User: The target is an HU family DNA-binding protein from Eubacteriales: MTKSDFVYVIAEKTGLTKRDAERATDAVFEAVAEILCGGDRVQFPGFGSFSVRRRAAFTGRHPKTGEPLPIPETMVPVFEPSRQLKEKVND
The starting binder is a nanobody: QVQLVESGGGSVQAGGSLRLSCAASGYTDSIKVMAWFRQAPGKGDERVAVIIRRFGSANYADSVKGRFTISQDNAKNTVYLQMNSLKPEDTALYYCASKDVTVYDPAKTNWGQGTQVTVSS

In silico complex, binder last:
């Protein structure tokens, strides 16, 4: 299934034109991305939540030289499905 | 293109306060998120504070929570970092970043050059 197929489903469910359904689809994902880039989370009850896991910076070792190597902090986007969604997938 | 210029760094004794500024210029309408990072000697970069421009909502690293406050003045395209109750471990190069966030293109991060903060005991 492509993005285009998904947009068609949105248009059918909402009565929007394909153009407006595509705009709405893009806006949803841009809003989620903006929130996560800000280190915040968003929850969709009955579906799941999007959040960010922080991996702290630390000092590791260079694999070739054994010398101390600073490892920068990283941010990992995460989706945690709701129980309701997990149950639906297994029905 | 976005340019970022930091100011307000310096030396202070433990327990003191400093306020950093980051002024943005250029294509500032593209900016969605602003952040403060720091790099201490021998450590990796740490994002200490971040603000979502649209909402003004802020998030902090645990190491600075309750002591540092990020704020913005969107009329001046400027973000601030108020640093209170400073500790020697807060000694670092502090630099700001701005990000445009879209789903079609890779997010583009712009970086400032940084301002040094030194906290002595």
């Amino acid at each position: 299934m492509t993005k285009s197929d998904f947009v068609y489903v949105i248009a059918e469910k909402t009565g929007l034109t394909k153009r407006d359904a595509e705009r709405a689809t893009d806006a949803v994902f841009e809003a989620v991305a903006e929130i996560l880039c800000g280190g915040d989370r968003v929850q969709f009850p009955g579906f799941g939540s999007f959040s960010v896991r922080r991996r702290a910076a630390f000092t590791g070792r260079h694999p070739k030289t054994g010398e101390p190597l600073p490892i920068p902090e990283t941010m990992v986007p995460v989706f945690e499905p709701s129980r309701q969604l997990k149950e639906k997938v297994n029905d | 293109q976005v340019q970022l210029v930091e100011s307000g760094g310096g030396s202070v004794q433990a327990g003191g306060s400093l306020r950093l500024s980051c002024a943005a210029s250029g294509y500032t309408d593209s900016i969605k998120v602003m952040a403060w990072f720091r790099q201490a000697p021998g450590k990796g970069d740490e994002r200490v504070a971040v603000i979502i421009r649209r909402f003004g909502s802020a998030n902090y690293a645990d190491s600075v929570k309750g002591r540092f406050t990020i704020s913005q003045d969107n009329a001046k395209n400027t973000v601030y970092l108020q640093m209170n109750s400073l500790k020697p471990e807060d000694t670092a190069l502090y630099y700001c970043a701005s990000k445009d966030v879209t789903v079609y293109d890779p997010a583009k991060t712009n970086w400032g050059q940084g301002t040094q903060v030194t906290v002595s005991s």
Where do they meet?

Model: Mainly on a helical surface of the target, where acidic D26, E30 and E34 lie beside A33, I35, C37 and G38, and on the following loop at G39 and D40. All three binder CDRs make contact, as do framework residues D45 and R47. Numbering is sequential along each chain, not an antibody scheme. Every structure and binding outcome here is computed, not measured.

User: I call the best design so far the parent. A colleague thinks R54H/Y104E binds more poorly than the starting parent. Does it?

Model: Yes, it is predicted to bind far more poorly. In the parent, CDR2's R54 forms a salt bridge with target E34, and CDR3's Y104 hydrogen-bonds to target K3 and D26. The mutant has no reliable pose, so neither substitution can be singled out.

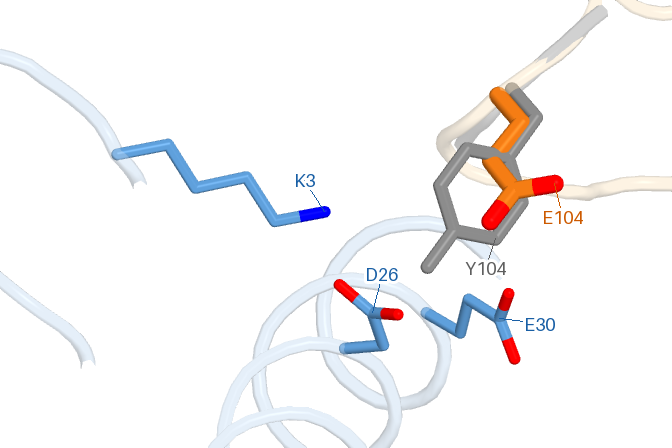
Y104E near target K3, D26 and E30, with the old side chain gray, the new one orange and target residues blue. In every panel, a dashed line is a polar contact in that particular model; the text follows the consensus of the predictions, so the two can differ.

User: Does I52L/S57T/V103F leave binding intact?

Model: No, predicted binding weakens. Binder I52 rests on target I35 and G38, S57 grazes target D40, and V103 lies against target F29 and E30. The new shapes may fit less well, but the mutant's placement is too uncertain to tell.

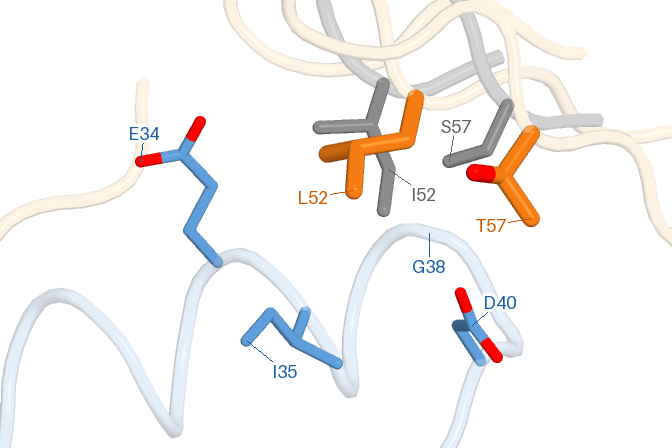
I52L and S57T beside target E34, I35, G38 and D40.

User: Is V50I/V103I/Y104I likely to strengthen binding?

Model: No, it probably weakens it greatly. Both binder valines gain bulk, V50 against target G38 and V103 against target F29 and E30, while isoleucine cannot make Y104's hydrogen bonds. No dependable pose emerges to separate these effects.

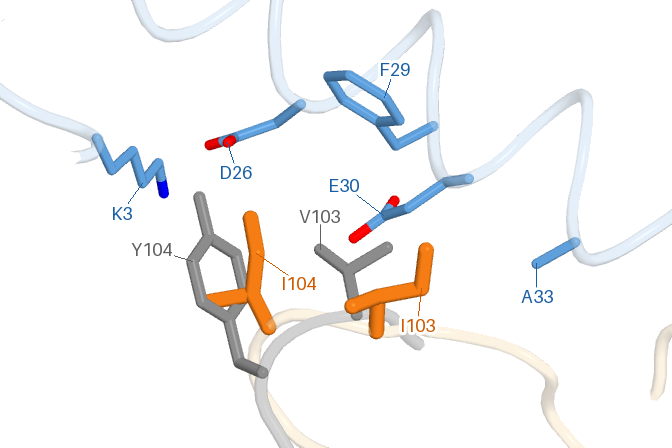
V103I and Y104I with target K3, D26, F29, E30 and A33.

User: My colleague expects K32G/I52T/R54H to bind less well. Is that so?

Model: No, it is predicted to bind far more strongly, and it becomes the parent. In CDR1, G32 hardly reaches target E34, which K32 lay against. In CDR2, T52 contacts E34 instead of target I35 and G38, and H54 trades the salt bridge for packing and hydrogen bonds to E34 through both side chain and backbone. Binder R53 adds a backbone hydrogen bond to E34, and F55 settles on target A31 and E34, while framework D45 and R47 lose hydrogen bonds. Smaller side chains plausibly let CDR2 close around the helix, though the credit belongs to the set.

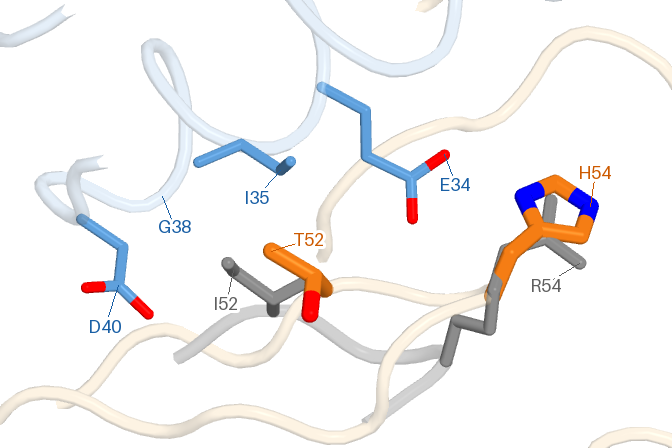
I52T and R54H with target E34, I35, G38 and D40.

User: Does binding survive T102H/V103A?

Model: Yes, it is essentially untouched in the prediction, and the parent stays. Binder residue 102 only brushes target E30 either way. A103 loses valine's contact with target F29 but keeps those with D26 and E30, including a backbone hydrogen bond that needs no particular side chain.

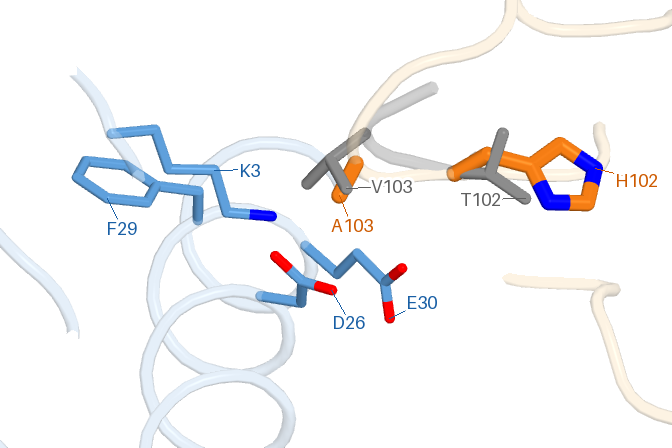
V103A and T102H near target K3, D26, F29 and E30.

User: Should V101I/T102H tighten binding?

Model: No, it is probably neutral, so the parent is kept. In CDR3, V101 touches target A33, whereas the longer I101 also reaches E30, E34 and C37. Binder K99 loses its contact with C37, which may offset that, and H102 remains peripheral.

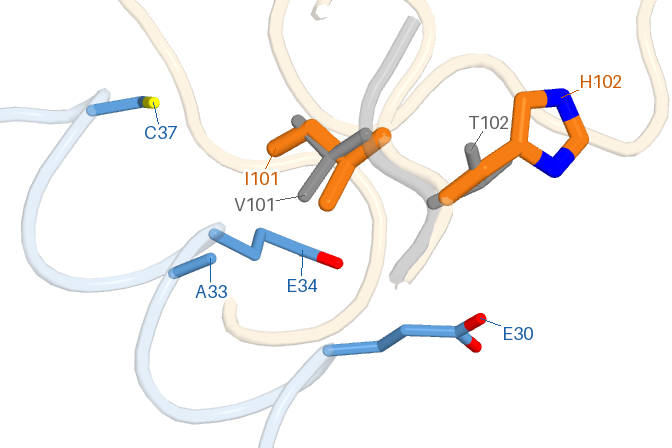
V101I and T102H with target E30, A33, E34 and C37.

User: Is my colleague right that V101I/Y104E binds more poorly?

Model: No, it is predicted to bind more strongly and is the new parent. Binder I101 covers target A33, E34 and C37, and K99 again leaves C37. E104 gives up tyrosine's hydrogen bonds to target K3 and D26 and sits near target E22, a like charge. Since V101I was neutral alongside T102H, Y104E may contribute, but its contacts do not explain how.

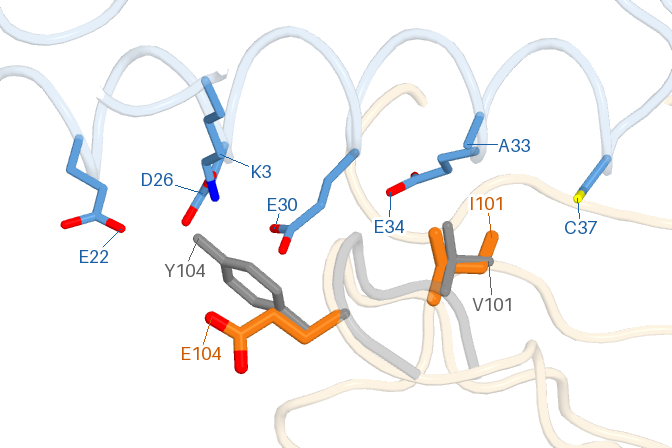
V101I and Y104E with target K3, E22, D26, E30, A33, E34 and C37.

User: Is binding preserved with G32K/T52S?

Model: No, modelled binding is badly impaired. The restored binder K32 leans on target E34, which glycine scarcely touched, and S52 contacts E34 as threonine did. Binder S57 and V103 even gain packing, on target D40 and F29, so the contacts leave the loss unexplained. Lysine may crowd CDR2's hold on E34.

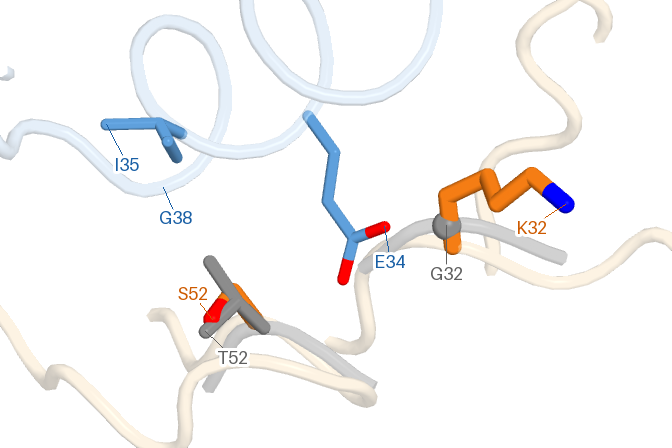
T52S and G32K beside target E34, I35 and G38.

User: Is F55V/V103H likely to improve binding?

Model: No, a large loss is expected. Binder F55 spans target A31, E34 and I35, but valine reaches only I35. H103 keeps valine's contacts and adds hydrogen bonds to target D26 and E30. As position 103 tolerated alanine, losing the aromatic cover at 55 is the likelier cause.

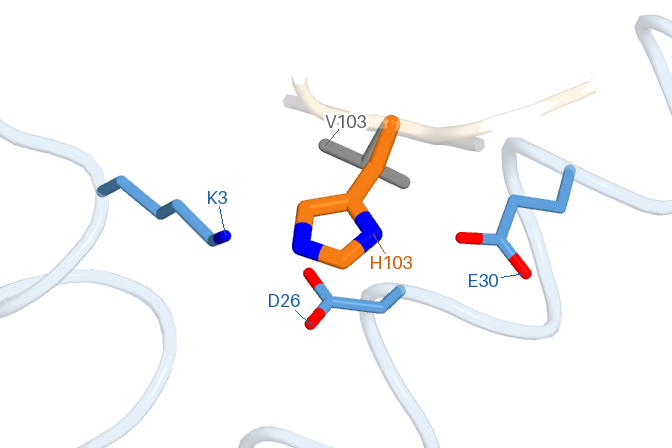
V103H with target K3, D26 and E30.

User: My colleague suspects V33A/H54R weakens binding. Do the predictions agree?

Model: Yes, predicted binding is far weaker, with no trustworthy pose. CDR1's V33 lies against target E34 and C37, which alanine would cover less well. Arginine at binder position 54 could pair with E34 but may not fit where histidine does. Either could be responsible.

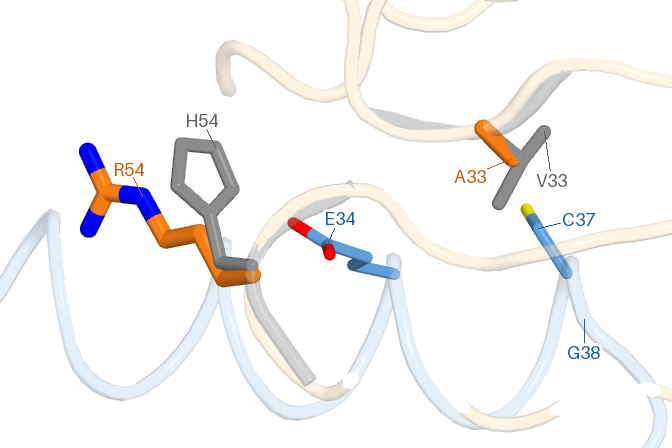
H54R and V33A laid onto the parent's pose, with target E34, C37 and G38.

User: Does V50N/T102N leave binding intact?

Model: No, it lowers predicted binding. Binder V50 sits on target G38, whereas N50 only skims C37 and G38, although binder K99 regains C37. N102 stays marginal at target E30. I infer that the flat surface at G38 suits a nonpolar partner better than an amide.

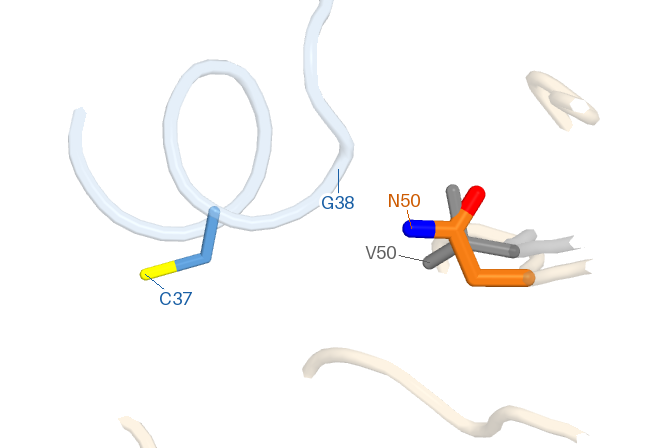
V50N beside target C37 and G38.

User: Could F55N/I101V/T102V strengthen binding?

Model: No, it probably weakens it sharply, and its pose is unresolved. The binder gives up the ring over target A31, E34 and I35 and shortens the side chain on target A33, E34 and C37, while position 102 had little contact to lose. Reduced nonpolar cover is a plausible reason.

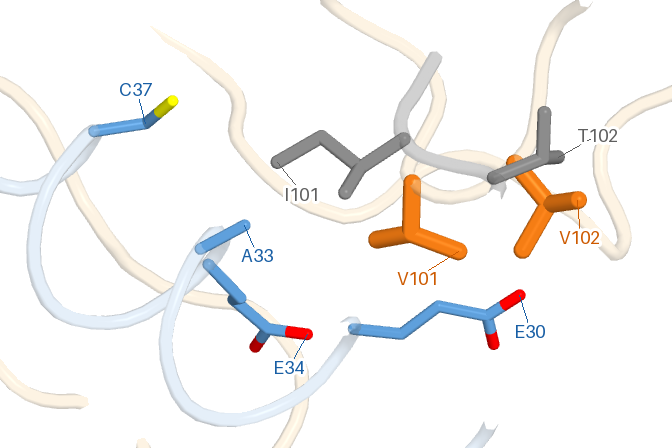
I101V and T102V laid onto the parent's pose, with target E30, A33, E34 and C37.

User: My colleague thinks T52S/N59D/V103Y binds more poorly. Is that true?

Model: No, predicted binding is comparable, and the parent stands. Binder S52 hydrogen-bonds to target E34, and Y103 extends to target K3 and F29. Meanwhile binder D59 loses asparagine's hydrogen bond to the target G38 backbone and rests on G39, and S57 swaps its hydrogen bond to target D40 for packing. Gains and losses may cancel. Serine's tolerance here also points to G32K as the problem in G32K/T52S.

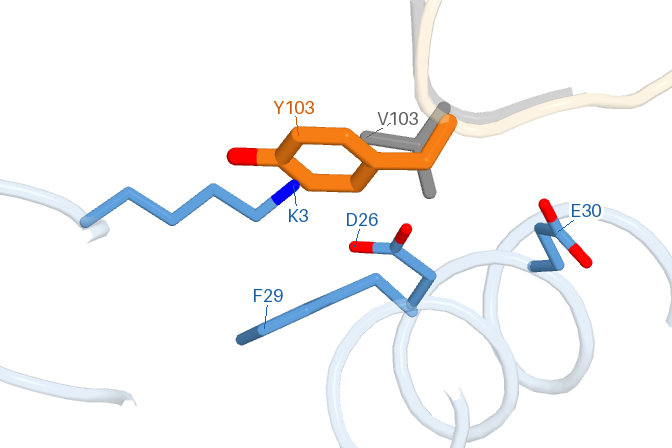
V103Y with target K3, D26, F29 and E30.

User: Does binding hold up with T52Y/R53N/S57F?

Model: No, computed binding drops steeply. Binder Y52 reaches beyond target E34 to I35, G38 and D40, but the pose shifts. N53 loses the backbone hydrogen bond to E34, and F57 cannot replace serine's bond to D40. Binder V50 leaves G38 and F55 leaves I35, and new bonds from R47 and N59 to D40 apparently do not compensate. The added bulk may push CDR2 out of place.

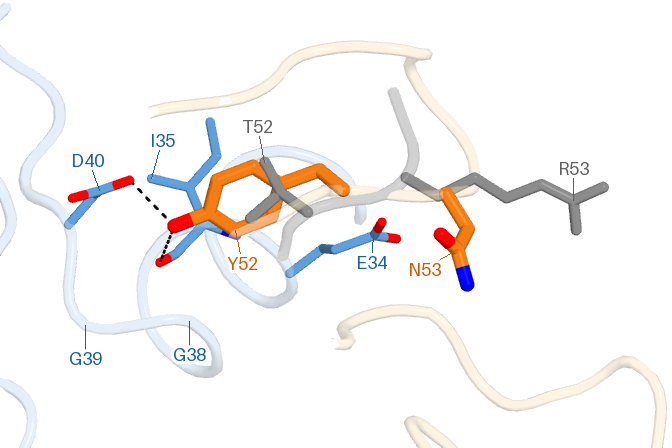
T52Y and R53N with target E34, I35, G38, G39 and D40.

User: Is G32N/F55Y likely to strengthen binding?

Model: No, it is probably much weaker, and no firm pose is found. Asparagine adds a side chain at binder position 32, near target E34, and tyrosine adds a hydroxyl to the ring on target A31 and I35. Crowding or a buried polar group could explain it.

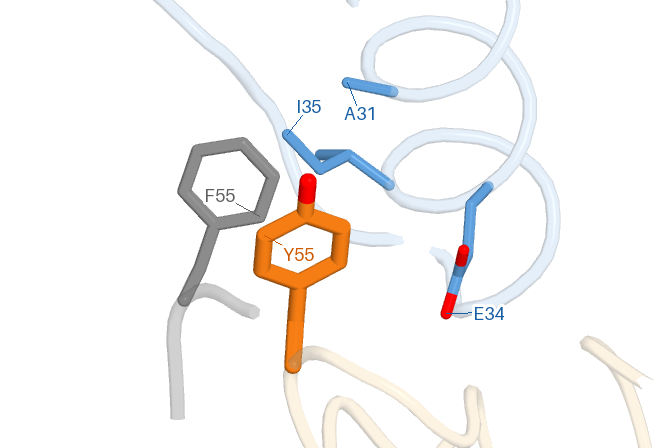
F55Y beside target A31, E34 and I35.

User: My colleague believes T52M/N59S binds less well. Does it?

Model: Yes, far less well in the prediction. Binder S59 keeps the hydrogen bond to the target G38 backbone. M52 spreads from target E34 onto I35, G38 and D40, and binder S57 loses its hydrogen bond to D40. As with tyrosine, a large residue at 52 seems to touch more while disturbing its neighbours.

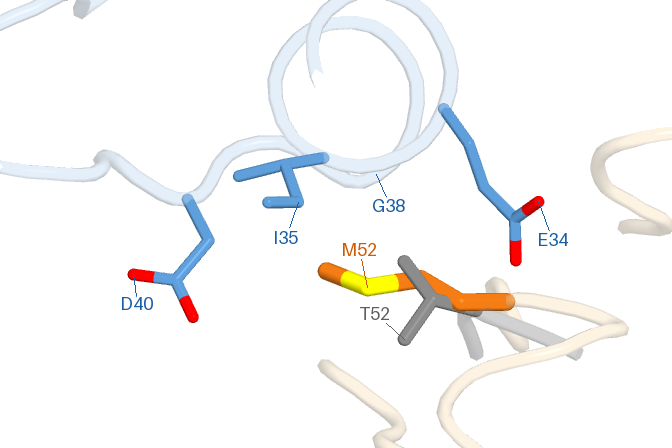
T52M with target E34, I35, G38 and D40.

User: Does G32K/H54R/I101V leave binding intact?

Model: No, predicted binding is severely impaired, and the pose is uncertain. These reversions put long cationic side chains back near target E34, remove the histidine bonded to it, and shorten the binder's reach toward target C37. Opposite charge alone evidently does not satisfy this site, though the individual effects are unknown.

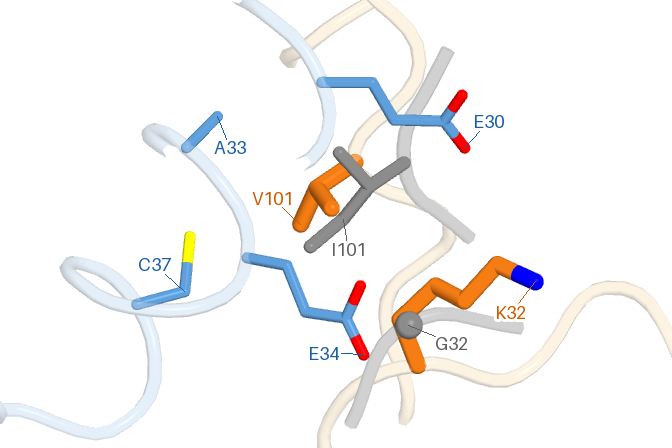
I101V and G32K with target E30, A33, E34 and C37.

User: Which design is best overall?

Model: The one carrying K32G/I52T/R54H/V101I/Y104E. It is predicted to bind far better than the start, with moderate confidence in its interface.
Its sequence is: QVQLVESGGGSVQAGGSLRLSCAASGYTDSIGVMAWFRQAPGKGDERVAVITRHFGSANYADSVKGRFTISQDNAKNTVYLQMNSLKPEDTALYYCASKDITVEDPAKTNWGQGTQVTVSS

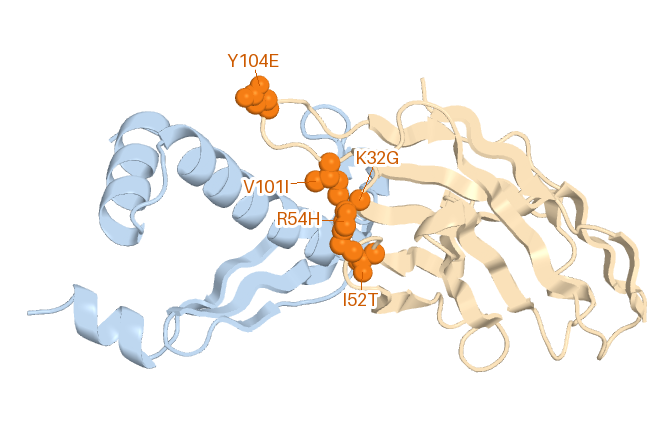
The final complex, with the target pale blue, the binder pale orange and side chains that differ from the start as orange spheres.

User: What does this target want from a binder?

Model: The predictions favor a close fit around target E34, using binder H54, the backbone of R53, a small threonine or serine at 52, and glycine at 32. They favor nonpolar cover nearby: binder F55 on target A31 and I35, V33 and I101 around target C37, and V50 on target G38. Binder S57 and N59 add hydrogen bonds to the target's D40 and G38 backbone, though these seem replaceable. Binder positions 102 and 103 are more permissive, and E104 is retained without a clear structural reason.

The predictions disfavor mutants with bulk at binder position 52, lysine or asparagine at 32, arginine restored at 54, asparagine at 50, or valine, asparagine or tyrosine at 55. Each of these comes with other substitutions, so the individual preferences are inferences.